The target is a putative bacteriophage protein from Buttiauxella gaviniae, or possibly one domain of it: MKFTMRKKRDWKAWFEVGVFKRVVVLRNHEINRWQIMGLCATGAPVFIEAARGKCQIRAWTDFNQLALFLEAIGVQRYEVHNKATVSA

The starting binder is an antibody Fv: VH: EVQLQQPGPVLVKPGASVRMSCKASGYTFTLYDMNWVKQSHGKSLEWIGIIAPVVEDTKYNQKFKGKATLTVDTSSSTAYMELNSLTSEDSAVYYCTRKNFYGSNGKITEYWGQGTSVTVSS VL: DVVLTQTPLSLPVNIGDQASISCKSTKSLHVYAGITFFDWYLQKPGQSPQLLIYLVSKRYSGVPDRFSGSGSGTDFTLKISRVEAEDLGVYYCFQSDDDFTFGSGTKLEIK

Folding the sequences together gives this model.
Amino acid sequence: MKFTMRKKRDWKAWFEVGVFKRVVVLRNHEINRWQIMGLCATGAPVFIEAARGKCQIRAWTDFNQLALFLEAIGVQRYEVHNKATVSA
Amino acid sequence: EVQLQQPGPVLVKPGASVRMSCKASGYTFTLYDMNWVKQSHGKSLEWIGIIAPVVEDTKYNQKFKGKATLTVDTSSSTAYMELNSLTSEDSAVYYCTRKNFYGSNGKITEYWGQGTSVTVSS
Amino acid sequence: DVVLTQTPLSLPVNIGDQASISCKSTKSLHVYAGITFFDWYLQKPGQSPQLLIYLVSKRYSGVPDRFSGSGSGTDFTLKISRVEAEDLGVYYCFQSDDDFTFGSGTKLEIK
């Protein structure tokens, strides 16, 4: 699966202008963590890049922390999938 | 102010290809998707496809796969659609439209070009 | 492909009448976090289409409150409480759930 990731600042800016059709929180079972994805109208996923480490998708162990993160950047609605089947 | 500029009417022969432009201004071109819509004379609107410059991705209506090709030139803030193997059924007005989803305040904004009339005639 | 069928195809009205337009989908549209991607457009004579209602029931900027949208699943309705001359034109429903399709269109005209 090809995907894009962006630092928090850029991801937030894209969200604010309406690039993402849906915001999806998915459980990554390989690492047992949650990840945030903006879903473009084409079906392309955009992840949030970790602040530390190069080219790593930011992931959360604590769902409440993830929820607070989304609230802080202004995301009011999102879906939660334990194993996502993504469609545009 | 946001503007989407499309060229005026074009006349083309059956079997040829046509490439039409949609020049955008008044916003950051790469941050928004561009949609294309067909309207045959006296008929409904048909969505052709969408191109997302931010992720370099496209999605097509199944009916138009192989018929239409969407591209962008980010240096000139221009979206393009090429139609191949033209027939009289391709005669229509073609619109470009910038649509967005979500956004700050939960509001959306939408802009349409004036349309390009394509006539396929022998 | 999801097909949207509008009824009626032509709706003659007098100024001041209430108007109602139906749009039926061949597949039930999903609800994503409380959102259904279903819109209404108005195309006035000689103009490009313009967004009227988005996400089933939200009025686009500048759209008067005499326009209202409702529905879910396969059945959606646009209502105009008091038709004015500026409301005349062709109305299209649009869904952007999985694929993206427009409805067949409903012409609102004076009669």

Numbering runs sequentially along each chain, and binder residues are marked heavy or light. The site includes the target's helical Trp14 to Val17, the following loop, and the strand from Lys21 to Val23. Heavy CDR-H3 lies along this stretch, CDR-H2 meets target Trp14, Cys40, Thr42 and Ala44, and the light chain covers target Lys21, Arg22 and Arg77 to Glu79. All structures and binding effects here are computed predictions, not measurements.

Q: The starting design is the current lead. Its heavy Asp57 hydrogen-bonds to target Thr42 and touches Ala44, while light Tyr32 rests against target Arg22 and Glu79. What does heavy p.Asp57Leu + light p.Tyr32Val do?

A: Predicted binding is greatly reduced, and the complex cannot be modelled reliably. Leucine cannot supply the side-chain hydrogen bond, and valine lacks tyrosine's reach, so either edit could be responsible.

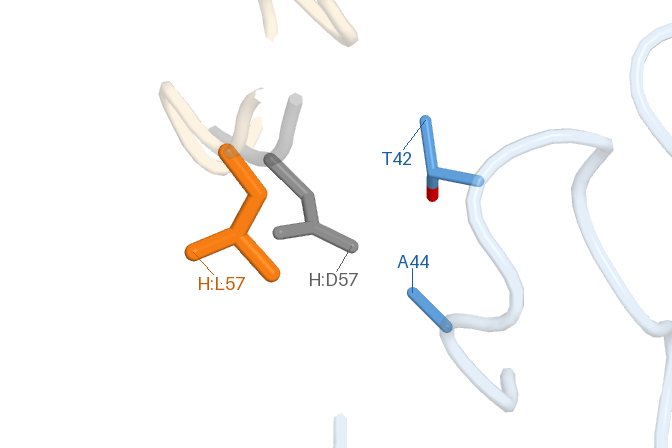
Heavy p.Asp57Leu overlaid on the earlier pose near target Thr42 and Ala44, with the old side chain gray, the new one orange and target residues blue. Only one of the repeated predictions is pictured each time, with dashes for its possible hydrogen bonds; only those that persist from model to model count as bonds in the text.

Q: Light Ala33 touches target Tyr78, and light Phe37 lies against target Lys21 and Arg22. How does light p.Ala33Leu + light p.Phe37Tyr compare?

A: It is a poorer predicted binder. Light Leu33 spans target Arg77 to Glu79, its backbone hydrogen-bonding to Arg77. Light Tyr37 hydrogen-bonds to the backbone of target Lys21 but leaves Arg22. Elsewhere, heavy Tyr102 loses target Phe15 and light Tyr32 loses target Glu79, so the added bulk may cost more than it gains.

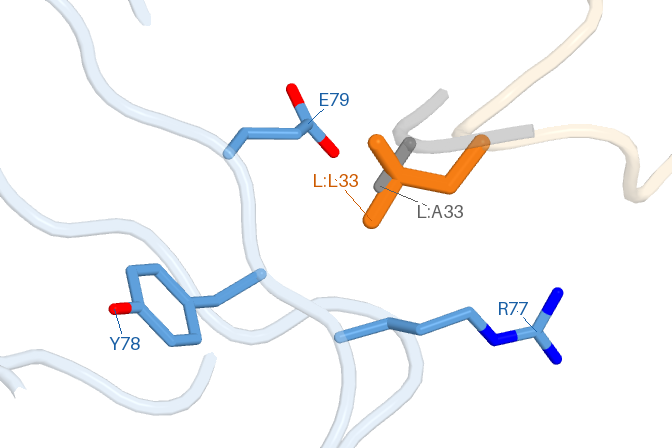
Light p.Ala33Leu beside target Arg77, Tyr78 and Glu79.

Q: Heavy Ala52 only grazes target Thr42. What follows from heavy p.Ala52Gln?

A: The variant is far inferior by the score. No dependable binding arrangement emerges, perhaps because glutamine needs more room than this position offers.

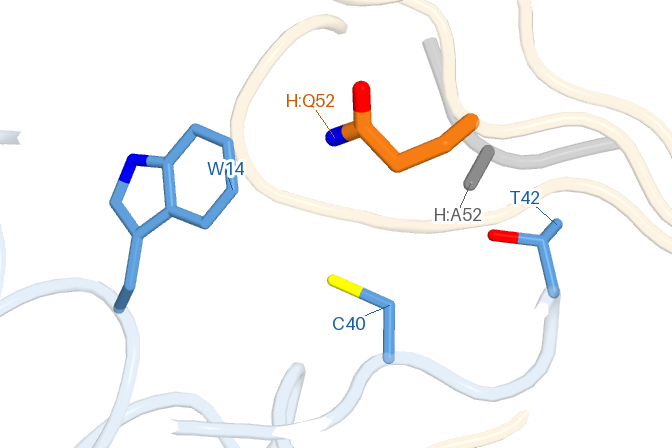
Heavy p.Ala52Gln with target Trp14, Cys40 and Thr42.

Q: On the target helix, Val17 meets heavy Tyr32 and Trp14 meets heavy Val54. What happens with heavy p.Tyr32Trp + heavy p.Val54Thr?

A: Predicted binding is sharply reduced, and the antibody's placement becomes uncertain. Tryptophan may crowd the helix, or threonine's hydroxyl may suit a nonpolar contact poorly. This round cannot separate the two.

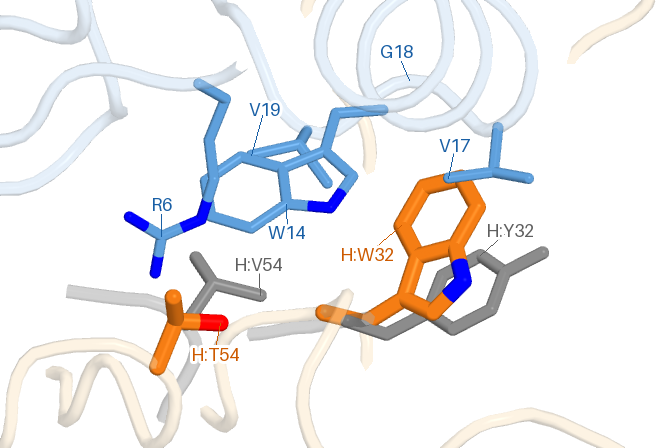
Heavy p.Tyr32Trp + heavy p.Val54Thr on the earlier pose, with target Arg6, Trp14, Val17, Gly18 and Val19.

Q: Heavy Ser104 sits against target Glu16. How does heavy p.Ser104Leu fare?

A: This is a much poorer predicted binder, with no trustworthy model of its contacts. A small polar residue plausibly fits beside the charged glutamate better than a large hydrophobic one.

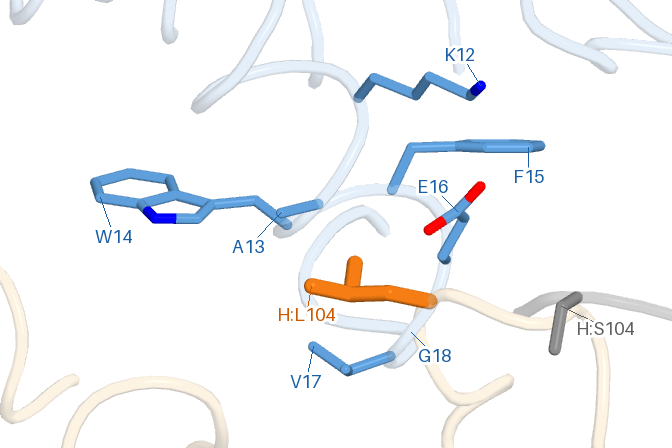
Heavy p.Ser104Leu on the earlier pose, alongside target Lys12 to Gly18.

Q: Light Ser96 hydrogen-bonds through its backbone to target Lys21. What is the effect of light p.Ser96Gly?

A: Predicted binding is much reduced, and no clear bound arrangement results. Glycine retains the backbone atoms needed for that bond, but its flexibility may keep CDR-L3 from holding them in place.

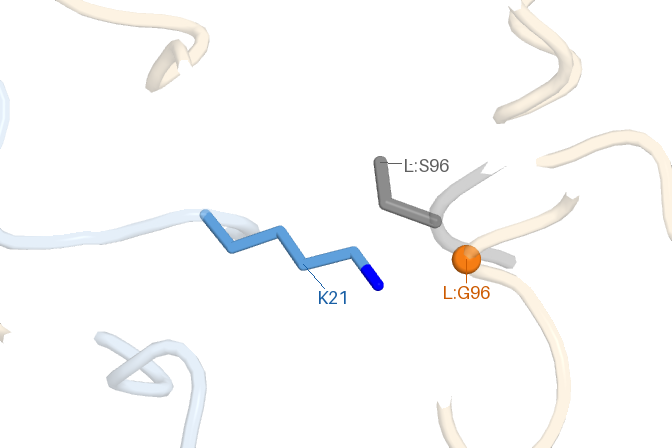
Light p.Ser96Gly next to target Lys21.

Q: The current lead still has light Ala33 against target Tyr78. What does light p.Ala33Ile do?

A: By the score it is far inferior, and its interface cannot be placed with confidence. Together with the earlier leucine pair, this suggests limited space, where branching close to the backbone may be especially awkward.

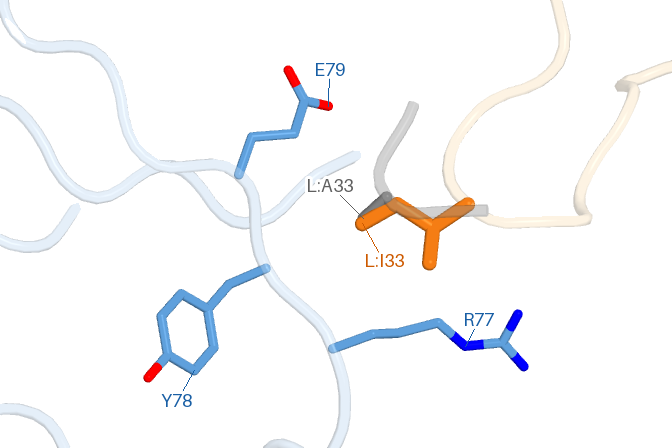
Light p.Ala33Ile with target Arg77, Tyr78 and Glu79.

Q: Heavy Tyr102 contacts target Phe15, Lys21 and Arg22. What comes of heavy p.Tyr102Gln?

A: Predicted binding is improved, and this variant becomes the current lead. Heavy Gln102 merely brushes target Glu16, Val17 and Gly18. Target Gly18 also loses its packing with heavy Asn100 and its backbone hydrogen bond with heavy Phe101. These contacts do not explain the gain, though the tyrosine ring may have been a strained fit.

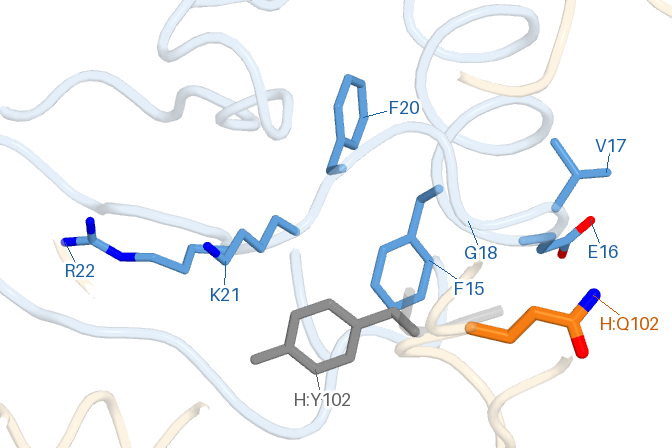
Heavy p.Tyr102Gln among target Phe15 to Gly18 and Phe20 to Arg22.

Q: With heavy Gln102 carried forward, heavy Thr58 makes only glancing contact with target Thr42. How does heavy p.Thr58Gln compare?

A: Predicted binding is essentially unchanged, so the current lead stays. Glutamine makes the same faint contact, suggesting that this side chain contributes little.

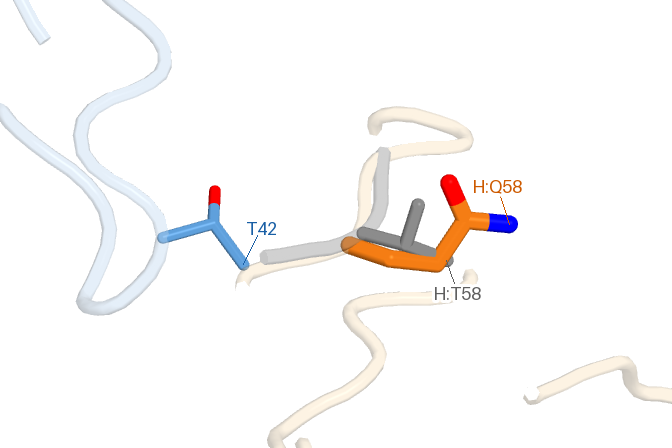
Heavy p.Thr58Gln near target Thr42.

Q: Heavy Lys59 lies against target Thr42. What happens with heavy p.Lys59Ser?

A: The result is a far poorer predicted binder whose position on the target is unresolved. Lysine's long hydrocarbon stem probably provides a contact that serine is too short to make.

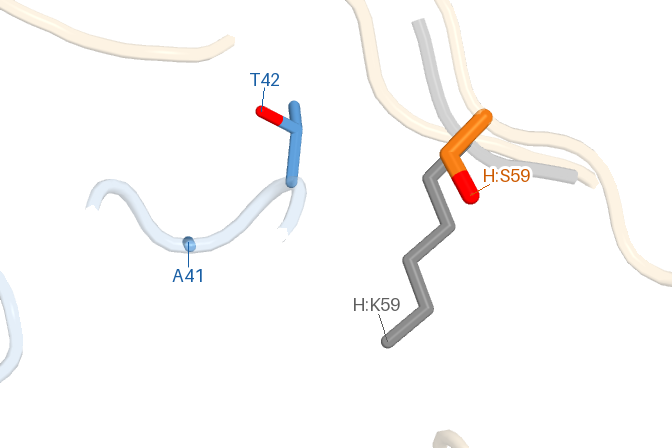
Heavy p.Lys59Ser on the earlier pose, with target Ala41 and Thr42.

Q: In the current lead, heavy Asn100 hydrogen-bonds to the backbone of target Val17 and Gly18, and heavy Phe101 skims target Gly18, Phe20 and Lys21. What does heavy p.Asn100Ser + heavy p.Phe101His do?

A: It greatly reduces predicted binding and leaves no reliable complex to inspect. Serine may fall short of the target backbone, although the more polar histidine ring could also be responsible.

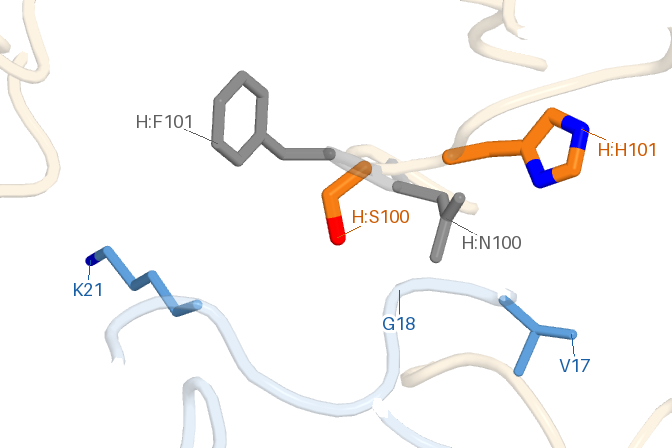
Heavy p.Asn100Ser + heavy p.Phe101His on the earlier pose, with target Val17, Gly18 and Lys21.

Q: Heavy Lys59 meets target Thr42, while light Ala33 touches target Tyr78 and now makes a backbone hydrogen bond to target Arg77. How does heavy p.Lys59Asn + light p.Ala33Asp fare?

A: The pair is far inferior by the score, and its contacts are uncertain. Shortening the lysine may again remove useful packing, and aspartate may be repelled by target Glu79. Neither effect is isolated here.

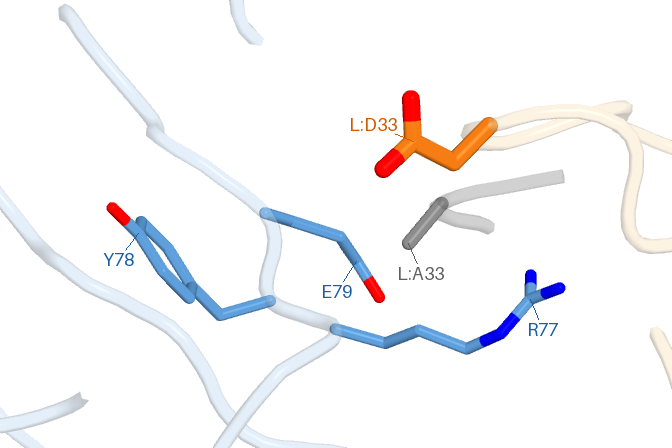
Light p.Ala33Asp on the earlier pose, with target Arg77, Tyr78 and Glu79.

Q: Heavy Asn100 still bonds to the target backbone at Val17 and Gly18, with heavy Phe101 lightly touching target Gly18, Phe20 and Lys21. What about heavy p.Asn100Leu + heavy p.Phe101Tyr?

A: Predicted binding is strongly reduced, without a convincing model of the complex. Both rounds at these positions remove the asparagine amide, which suggests its hydrogen bonds matter, but both also make the neighbouring ring more polar.

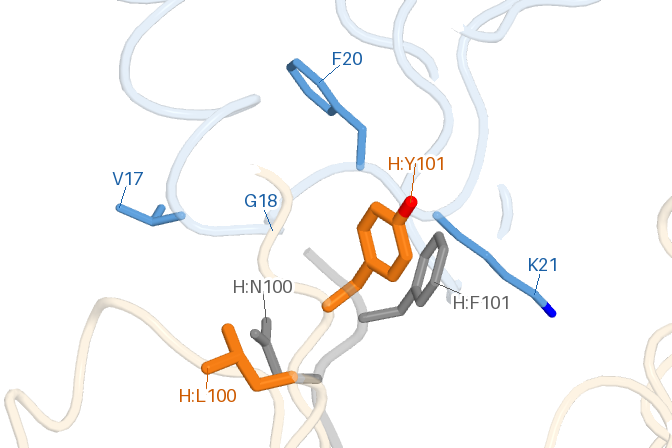
Heavy p.Asn100Leu + heavy p.Phe101Tyr on the earlier pose, with target Val17, Gly18, Phe20 and Lys21.

Q: Heavy Val55 nestles against target Cys40 and Ala44. What is the effect of heavy p.Val55Leu?

A: A much poorer predicted binder results, with no well-defined placement. Both side chains are hydrophobic, so leucine's extra length or different shape is the likely difficulty.

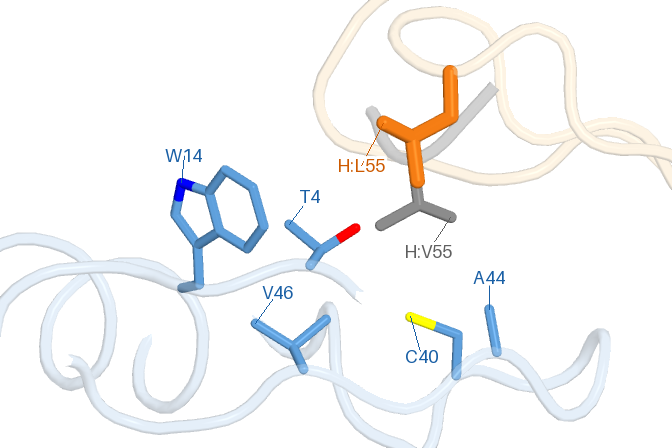
Heavy p.Val55Leu on the earlier pose, with target Thr4, Trp14, Cys40, Ala44 and Val46.

Q: Heavy Val54 touches target Trp14, and heavy Gly103 has no consistent contact with the target. What follows from heavy p.Val54Ile + heavy p.Gly103Leu?

A: Predicted binding is greatly improved, and both edits join the current lead. Heavy Ile54 keeps target Trp14 and adds Val19, while heavy Leu103 reaches target Phe15, Arg22, Val23 and Arg77. Heavy Gln102 also settles against target Val17, and light Ala33 against target Arg77. Burying more nonpolar surface, including the arginine stems, probably drives the gain, though neither edit can be credited alone.

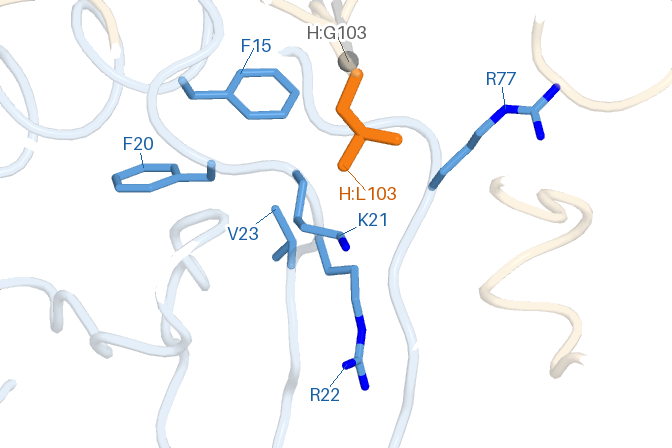
Heavy p.Gly103Leu with target Phe15, Phe20 to Val23 and Arg77.

The best design overall carries heavy p.Val54Ile + heavy p.Tyr102Gln + heavy p.Gly103Leu. It is a far better predicted binder than the start, and its interface is modelled with confidence.

Its sequence is: VH: EVQLQQPGPVLVKPGASVRMSCKASGYTFTLYDMNWVKQSHGKSLEWIGIIAPIVEDTKYNQKFKGKATLTVDTSSSTAYMELNSLTSEDSAVYYCTRKNFQLSNGKITEYWGQGTSVTVSS VL: DVVLTQTPLSLPVNIGDQASISCKSTKSLHVYAGITFFDWYLQKPGQSPQLLIYLVSKRYSGVPDRFSGSGSGTDFTLKISRVEAEDLGVYYCFQSDDDFTFGSGTKLEIK

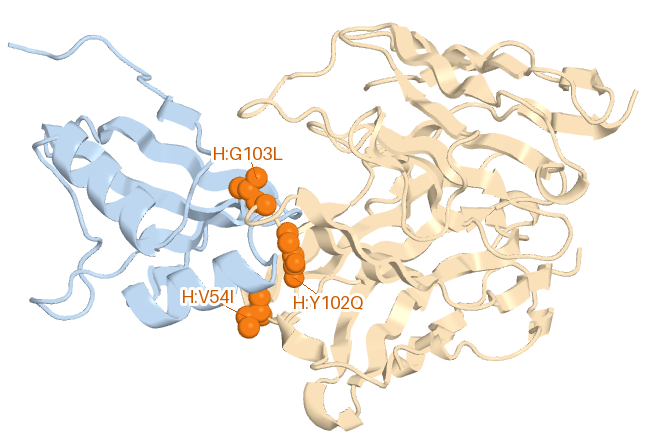
The whole final complex, with the target pale blue, the binder pale orange and side chains that differ from the start as orange spheres.

Against this target, the predictions favor aliphatic side chains on two patches: heavy Ile54 at target Trp14 and Val19, together with heavy Leu103 at target Phe15, Arg22, Val23 and Arg77. They also prefer glutamine to tyrosine at heavy 102.

Around target Cys40, Thr42 and Ala44, they favor compact heavy Val55, hydrogen-bonding heavy Asp57 and long heavy Lys59. In the final model, heavy Ile50 also touches target Thr42, and heavy Glu56 forms a salt bridge with target Lys2, though no round tests either. The target backbone at Val17 and Gly18 appears to want a polar partner such as heavy Asn100. The light chain supplies aromatic rings, Tyr32 against target Arg22 and Glu79 and Phe37 against target Lys21. Light Ala33 and Ile35 cover target Arg77, and the backbone of light Ser96 bonds to target Lys21.

The predictions disfavor glutamine at heavy 52, leucine at heavy 55 or 104, serine at heavy 59, isoleucine at light 33 and glycine at light 96. The case for keeping heavy Tyr32, Asp57, Asn100 and Phe101, and light Tyr32 and Phe37, is less certain because it rests on paired edits. Overall, they favor added hydrophobic bulk only where there seems to be room, with the surrounding small residues and polar anchors preserved.